Designing a minibinder against an anti-sigma factor antagonist

A surface that mixes greasy and polar side chains poses a chemical problem: a binder must cover the hydrocarbon while compensating any polar group it takes out of water. This site, on an anti-sigma factor antagonist from the Bacteroidota/Chlorobiota group, was such a surface, largely helical, with leucines and valines among serines and basic residues.

Target sequence: MNYTINKIDGIAIFTLNENRLDANISGLVKGEFTALVKENSVRKMVIDLSSVESCDSSGLSTLLVANRLMGSVSGSLRIVCPSKKILTLIKITQLDKVLKLSNSYEEAMSELKLLH

Starting binder, 89 residues: QREFYARLLRDFEAEDLIYLARSIVRYARRVVRRDGNEEERRRVRRLTRRFRRVEEGNPSLRAAHRIAVEVLVALYRLRRSVRRRRARQ

Folding the sequences together gives this model.
């Protein structure tokens, strides 16, 4: 699984460099989110999906897991740049009512910095 | 819409299904309080009670899946109902 994790100004930035977010990697992605919240005490996180073309049911569950984990510690999460295909799926499933989506990495970072 | 939600949520764990359902019920209650008619408010109250009974019962995966699909369908219908009224003025 190709990904990077950067930390800037107390914000963890998880960037997925895979074409698909699906069952093949969902367990590993959930593991990384769990470690960020529980082991590294992350309270502000960006999930950058700008390179990801598509997502299945298992992939959607990883985003919800991240949201739940961050919520459990009163943290804040932004999901950045989902493809049109992923954005449509999030809206059809009404997950846009649960997940906070940002139009750009810069917007997500700006919004999270204001929460200090 | 029900079948689509059922397939889409098939890989969710029970804990995540309940989290999603709770979040959607909260949102539906806000929508109906601000924009709903009495019939819609009654439907959301009944849905809220049903969700809470499932939540209290430490639900199985099947029960969590069923209630999550139900609340998604209910929100879809509520939003469509409100949108149609606005189109009529």
């Amino acid at each position: 699984m190709n990904y990077t994790i950067n930390k800037i100004d107390g914000i963890a930035i998880f960037t997925l460099n895979e074409n698909r977010l699906d069952a093949n990697i969902s367990g590993l992605v959930k593991g990384e989110f769990t470690a960020l919240v529980k082991e590294n005490s992350v309270r502000k996180m960006v999930i950058d999906l700008s390179s990801v073309e598509s997502c299945d049911s298992s992939g959607l569950s990883t985003l919800l897991v991240a949201n739940r984990l961050m919520g459990s510690v009163s943290g804040s999460l932004r999901i950045v740049c989902p493809s049109k295909k992923i954005l449509t799926l999030i809206k059809i499933t009404q997950l846009d009512k649960v997940l906070k989506l940002s139009n750009s990495y810069e917007e997500a970072m700006s919004e999270l910095k204001l929460l200090h | 819409q029900r079948e689509f939600y059922a397939r889409l949520l098939r890989d969710f764990e029970a804990e995540d299904l309940i989290y999603l359902a709770r979040s959607i019920v909260r949102y539906a209650r806000r929508v109906v309080r601000r924009d709903g008619n009495e019939e819609e408010r009654r439907r959301v109250r009944r849905l809220t009670r049903r969700f809470r009974r499932v939540e209290e019962g430490n639900p199985s995966l099947r029960a969590a899946h069923r209630i999550a699909v139900e609340v998604l369908v209910a929100l879809y219908r509520l939003r469509r109902s409100v949108r149609r009224r606005r189109a009529r003025q």

All structures and binding changes described here came from computation, and none was measured in the lab. Each candidate was made from the best design so far and compared with it. Mutations always refer to the binder.

1. The first candidate carried L20E. In the binder's second helix, L20 had rested against the target's L95. Binding was assessed, and the variant was predicted to bind far less strongly than the starting design. No reliable bound arrangement emerged. A carboxylate is costly to take out of water, and a leucine neighbor probably offered it nothing in return.

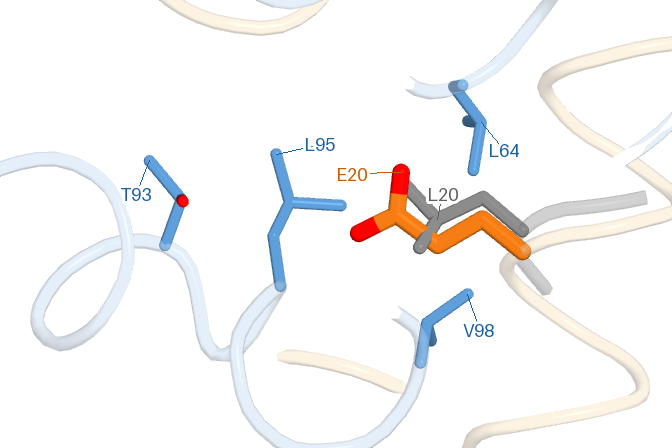
L20E near target L64, T93, L95 and V98, with the old side chain in gray, the new one in orange and target residues in blue. In every panel, a dashed line is a polar contact in that particular model; the text follows the consensus of the predictions, so the two can differ.

2. F12N changed the loop after the binder's first helix, where F12 had lain across target L60, S61 and L64. The computed outcome was a greatly destabilized complex. N12 reached only S61, and binder L8 and D11 also lost contacts. A small polar amide apparently could not replace a broad ring over the target's leucines.

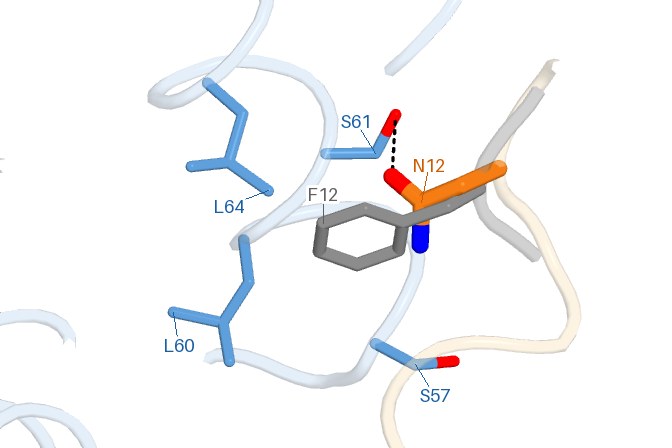
F12N with target S57, L60, S61 and L64.

3. Next came D16Q+L75Y. D16, in the second helix, had formed a salt bridge with target R68, while L75, in the fourth, had touched target Q94. After these mutations, the binder was expected to bind far more loosely. The model could not place it with confidence. Losing the charge pair or adding a bulky ring could each have been responsible.

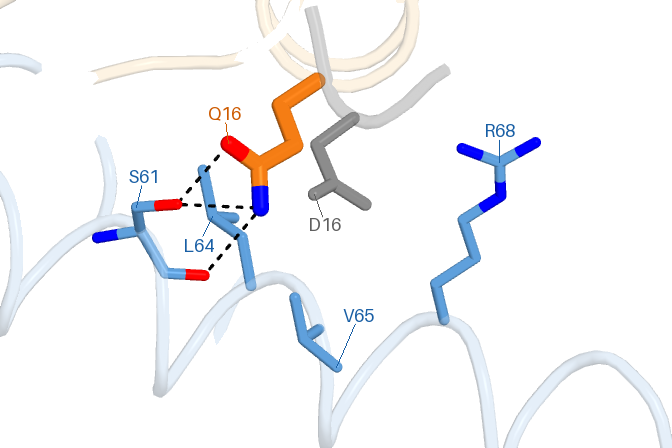
D16Q with target S61, L64, V65 and R68.

4. L9F+F12I paired a mutation at L9, a first-helix residue that had grazed target S57, with another replacement of the ring covering target L60, S61 and L64. With the best design so far as the baseline, the pair sharply lowered predicted affinity. F9 found no lasting partner, and I12 only brushed S61 and L64. Isoleucine's short, branched shape may have covered the patch poorly, although this candidate could not separate the two mutations.

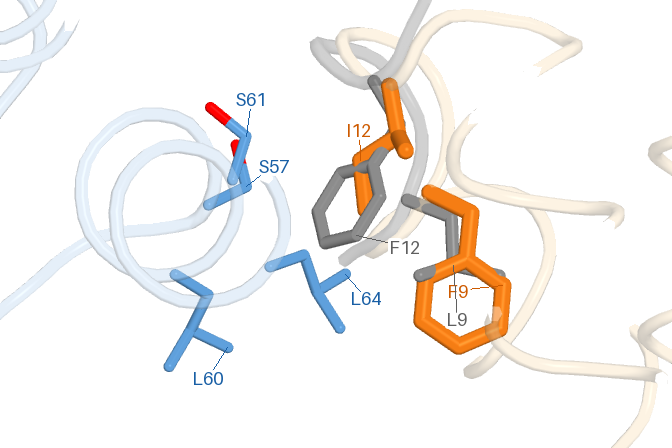
F12I and L9F with target S57, L60, S61 and L64.

5. F12L+S23H again replaced the ring over target L60, S61 and L64, and also changed S23, which had touched target V98 from the second helix. Set against the best design so far, the variant was predicted to bind more weakly. L12 kept S61 and L64 but missed L60. H23 still met V98, while neighboring binder I24 no longer did. Leucine may have been a partial substitute for the ring, but the histidine's share was unknown.

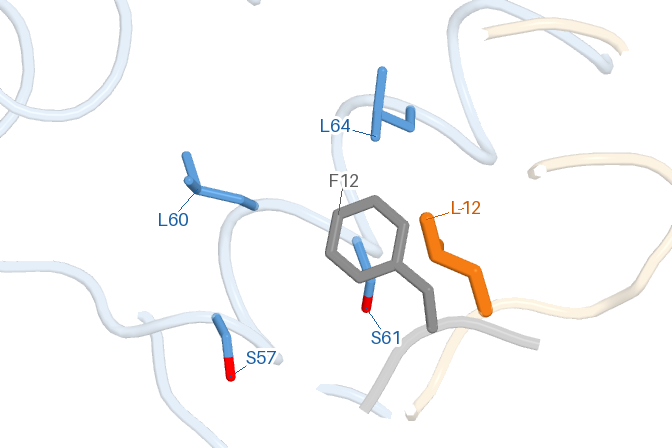
F12L with target S57, L60, S61 and L64.

6. Y27F removed the hydroxyl from a second-helix tyrosine that had leaned against target K97. When binding was assessed, the variant was predicted to bind less strongly. F27 still lay against K97, so the contacts did not explain the loss. A polar tip may simply have suited the surroundings of a lysine better.

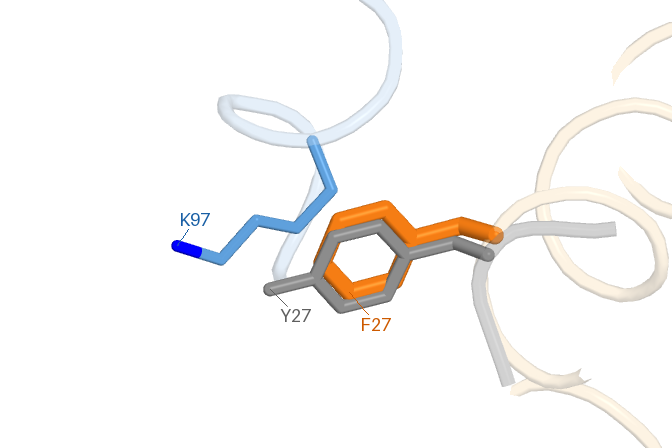
Y27F with target K97.

7. E13D+E15D shortened two acidic side chains. E13, in the loop, had just reached target K30, and E15, in the second helix, had lain along target R68 and formed a salt bridge with it. The modelled result was a less stable complex. D13 had no persistent contact, and D15 only skimmed R68. Since the charges were preserved, lost reach was the likely cause, at either position or both.

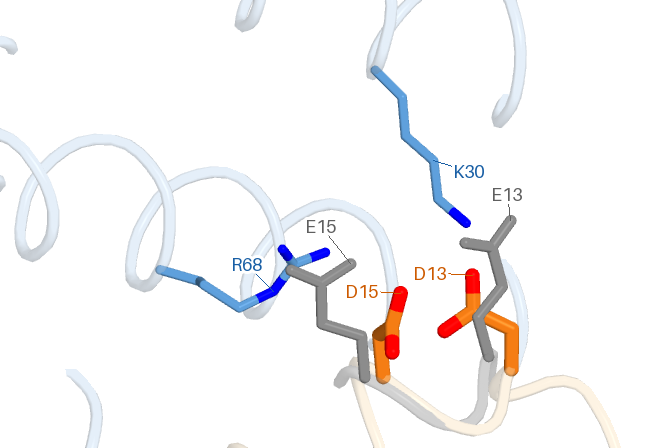
E15D and E13D with target K30 and R68.

8. L72Y altered a fourth-helix residue whose backbone had hydrogen-bonded to target Q94. After L72Y, the binder was predicted to hold on more loosely. Y72 touched target T93 and Q94 and hydrogen-bonded to the T93 backbone, but the original bond was gone. Binder L8 also lost target L89, and binder I24 lost target V98. The ring may have gained local contacts at the expense of the wider fit.

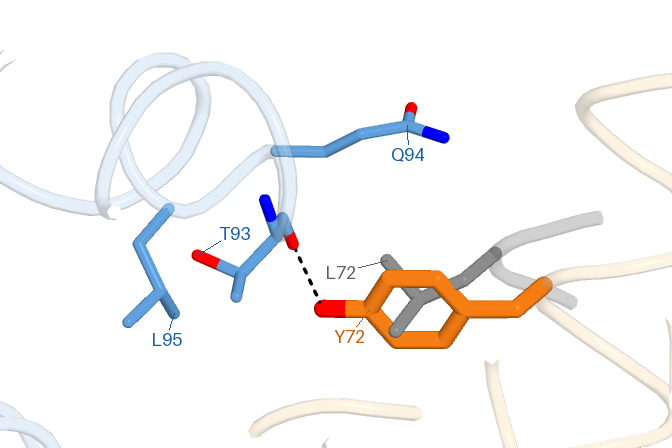
L72Y with target T93, Q94 and L95.

9. E40D shortened an acid in the third helix that had made no regular contact with the target. The mutation kept predicted affinity near baseline and was not carried forward. D40 likewise stayed clear of the target. Binder D11 and I24 lost contacts even so, a reminder that small differences between models need not matter.

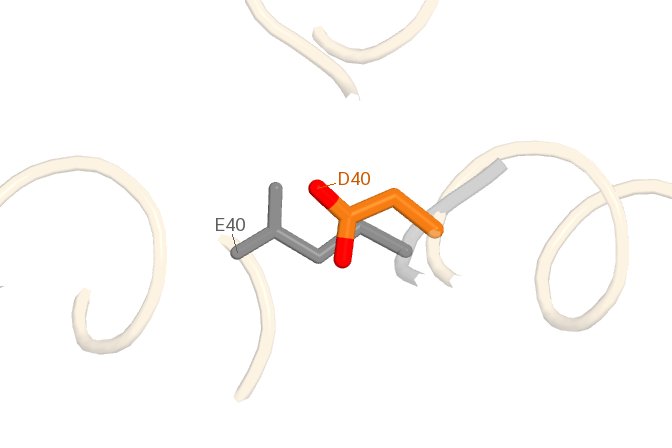
E40D, with no target residue close enough to be drawn.

10. L72K+R79Y changed two fourth-helix residues. The L72 backbone had bonded to target Q94, and R79 had sat near the similarly positive target K97. Against the best design so far, the variant was computed to be the weaker binder. K72 touched Q94 without the hydrogen bond, Y79 made no sustained contact, and binder Y5 lost its own bond to Q94. Any relief of charge repulsion was perhaps outweighed by disturbance around that glutamine.

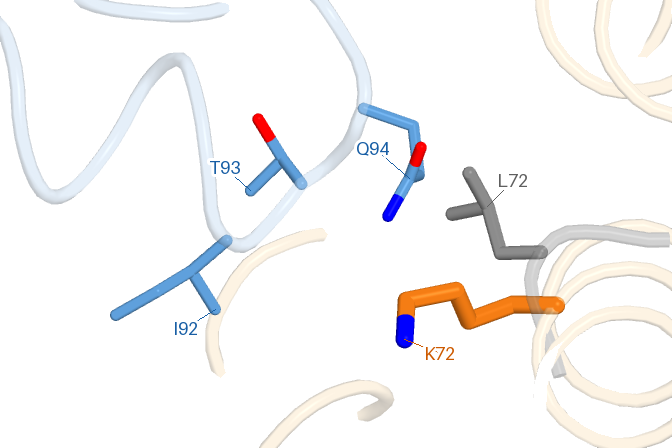
L72K with target I92, T93 and Q94.

11. L9F was now tried alone, replacing the leucine that had grazed target S57. The variant was predicted to bind more strongly and became the best design so far. F9 settled against target T93, and binder L8 gained contact with S57, although D11 lost some contact with target S57 and S58. The larger ring probably reached surface that leucine had left uncovered. In hindsight, this pointed to F12I as the liability in candidate 4.

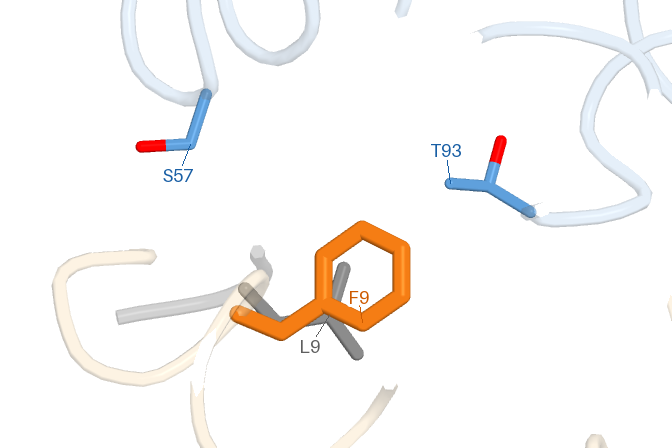
L9F with target S57 and T93.

12. F12Y+Y19F added a hydroxyl to one ring and removed it from another. F12 had covered target S57, L60, S61 and L64. Y19, in the second helix, had touched target L64, N67 and R68 and hydrogen-bonded to N67. The predicted outcome was a strongly destabilized complex. Y12 bonded to the backbone of S57 and S61 but lost L60, while F19 kept its neighbors without the hydrogen bonds. The new hydroxyl may have drawn ring 12 off its hydrophobic seat, though neither mutation was tested alone.

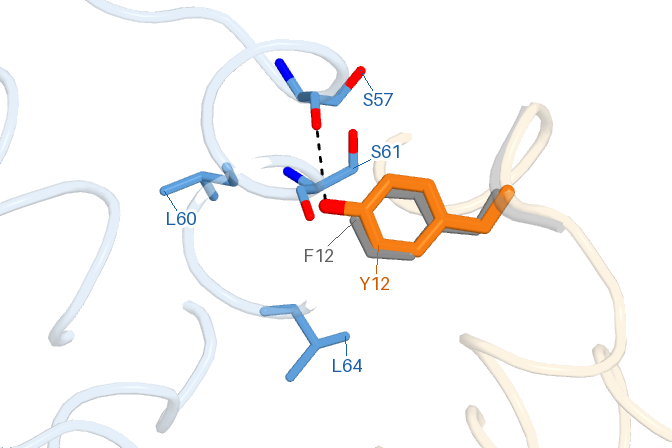
F12Y with target S57, L60, S61 and L64.

13. Y19M replaced that same tyrosine, with its contacts to target L64, N67 and R68, by a flexible nonpolar chain. After Y19M, the binder was expected to bind more tightly, and the mutation was kept. M19 touched target V98 instead, and the binder shifted on the target. The backbones of binder L8 and R10 gained hydrogen bonds to target S57, while binder Y5 traded target T93 and Q94 for I92. Methionine probably allowed a better overall seating, in which the bonds to N67 were dispensable.

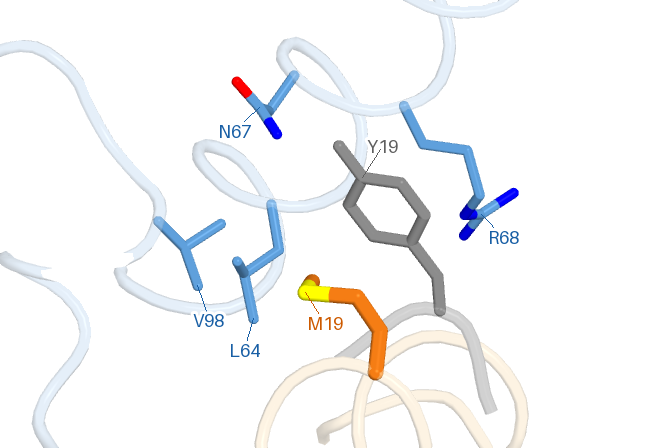
Y19M with target L64, N67, R68 and V98.

14. E15Q neutralized a glutamate that, in the current model, lay against target R68 without a salt bridge. With the best design so far as the baseline, computed affinity stayed about the same, and E15 was retained. Q15 made the same contact. Together with candidate 7, this suggested that length might matter more than charge here.

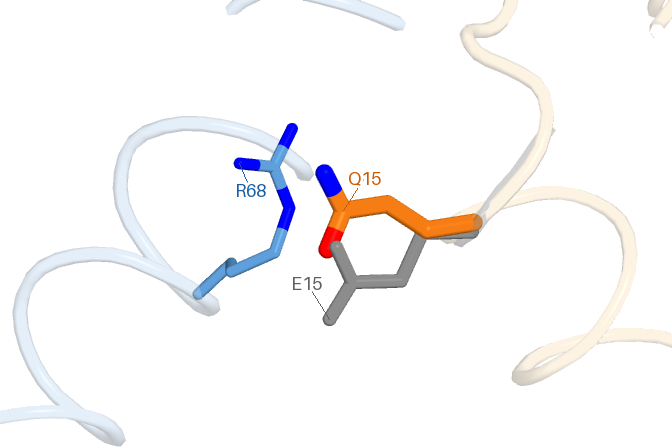
E15Q with target R68.

15. A14L+Y27R changed two second-helix residues. A14 had no regular target partner, and Y27 had rested against target K97. In the comparison, the variant was predicted to be the tighter binder, and both mutations were carried forward. L14 remained out of contact. R27 stayed beside K97 despite their shared charge and hydrogen-bonded to target Q94, while binder Y76 gained bonds to Q94 and the backbone of target I92. This polar network was a plausible explanation, but A14L could also have contributed, perhaps by favoring a particular helix position.

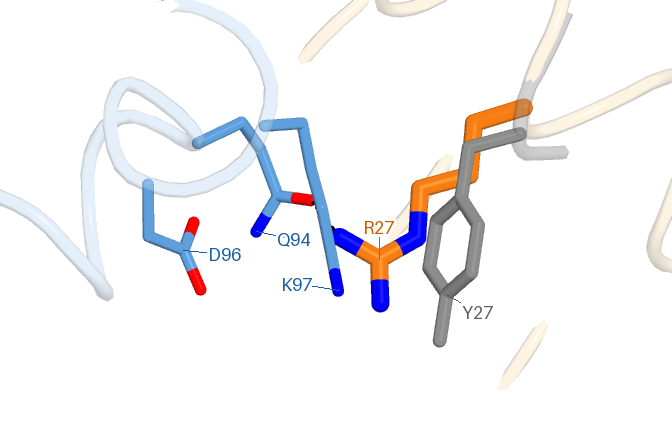
Y27R with target Q94, D96 and K97.

16. F12S put a small polar side chain in place of the ring that now touched target L60, S61, L64 and L95. On assessment, the variant was predicted to bind far less strongly. No dependable bound structure was found. As with asparagine, the likely problem was leaving the target's leucines uncovered.

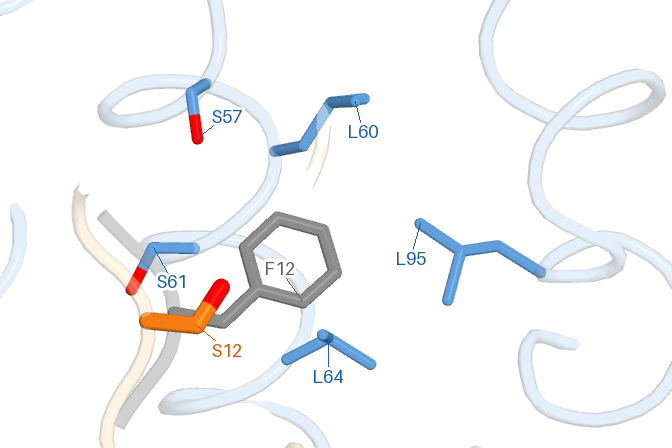
F12S, with the variant overlaid on the earlier design's pose, beside target S57, L60, S61, L64 and L95.

17. F9T+L75Y replaced F9, which had rested on target T93, and L75, which had touched target Q94. The computed outcome was a much less stable complex. T9 made no lasting contact. Y75 still met Q94, but binder Y76 lost its bonds to target I92 and Q94. Removing one ring and crowding the glutamine with another could both have hurt.

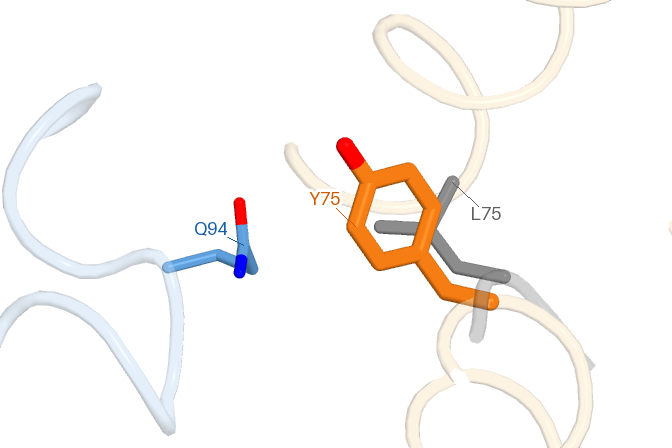
L75Y with target Q94.

The best design overall was candidate 15, carrying L9F+A14L+Y19M+Y27R. It had a confidently modelled interface and was predicted to bind far better than the starting design.

Final binder: QREFYARLFRDFELEDLIMLARSIVRRARRVVRRDGNEEERRRVRRLTRRFRRVEEGNPSLRAAHRIAVEVLVALYRLRRSVRRRRARQ

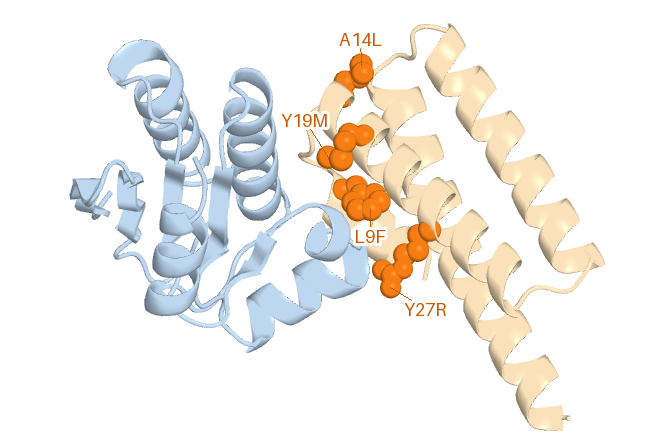
The final complex, with the target in pale blue, the binder in pale orange and side chains that differ from the start as orange spheres.

For this target, the predictions favored a hydrophobic center: phenylalanine at binder position 12 over target L60, L64 and L95, and leucine at 20 against L95. Every candidate that replaced either fared worse. Beside that center, they favored phenylalanine at 9 against target T93 and flexible methionine at 19 against target V98.

Around the edges, the predictions favored polar groups with enough reach. In the final model, binder E13, E15 and D16 paired with target R68, and E13 also with K30, although the charge at 15 appeared optional. Binder L8, R10 and D11 held target S57 through their backbones, while R27 and Y76 hydrogen-bonded to target Q94.

The predictions argued against small polar residues at 12, an acid at 20, a bare phenyl ring at 27 and tyrosine at 72. Shorter acids at 13 and 15 and tyrosine at 75 were also suspect, though tested only in pairs. New hydrogen bonds did not appear to pay when they came at the cost of hydrophobic contact.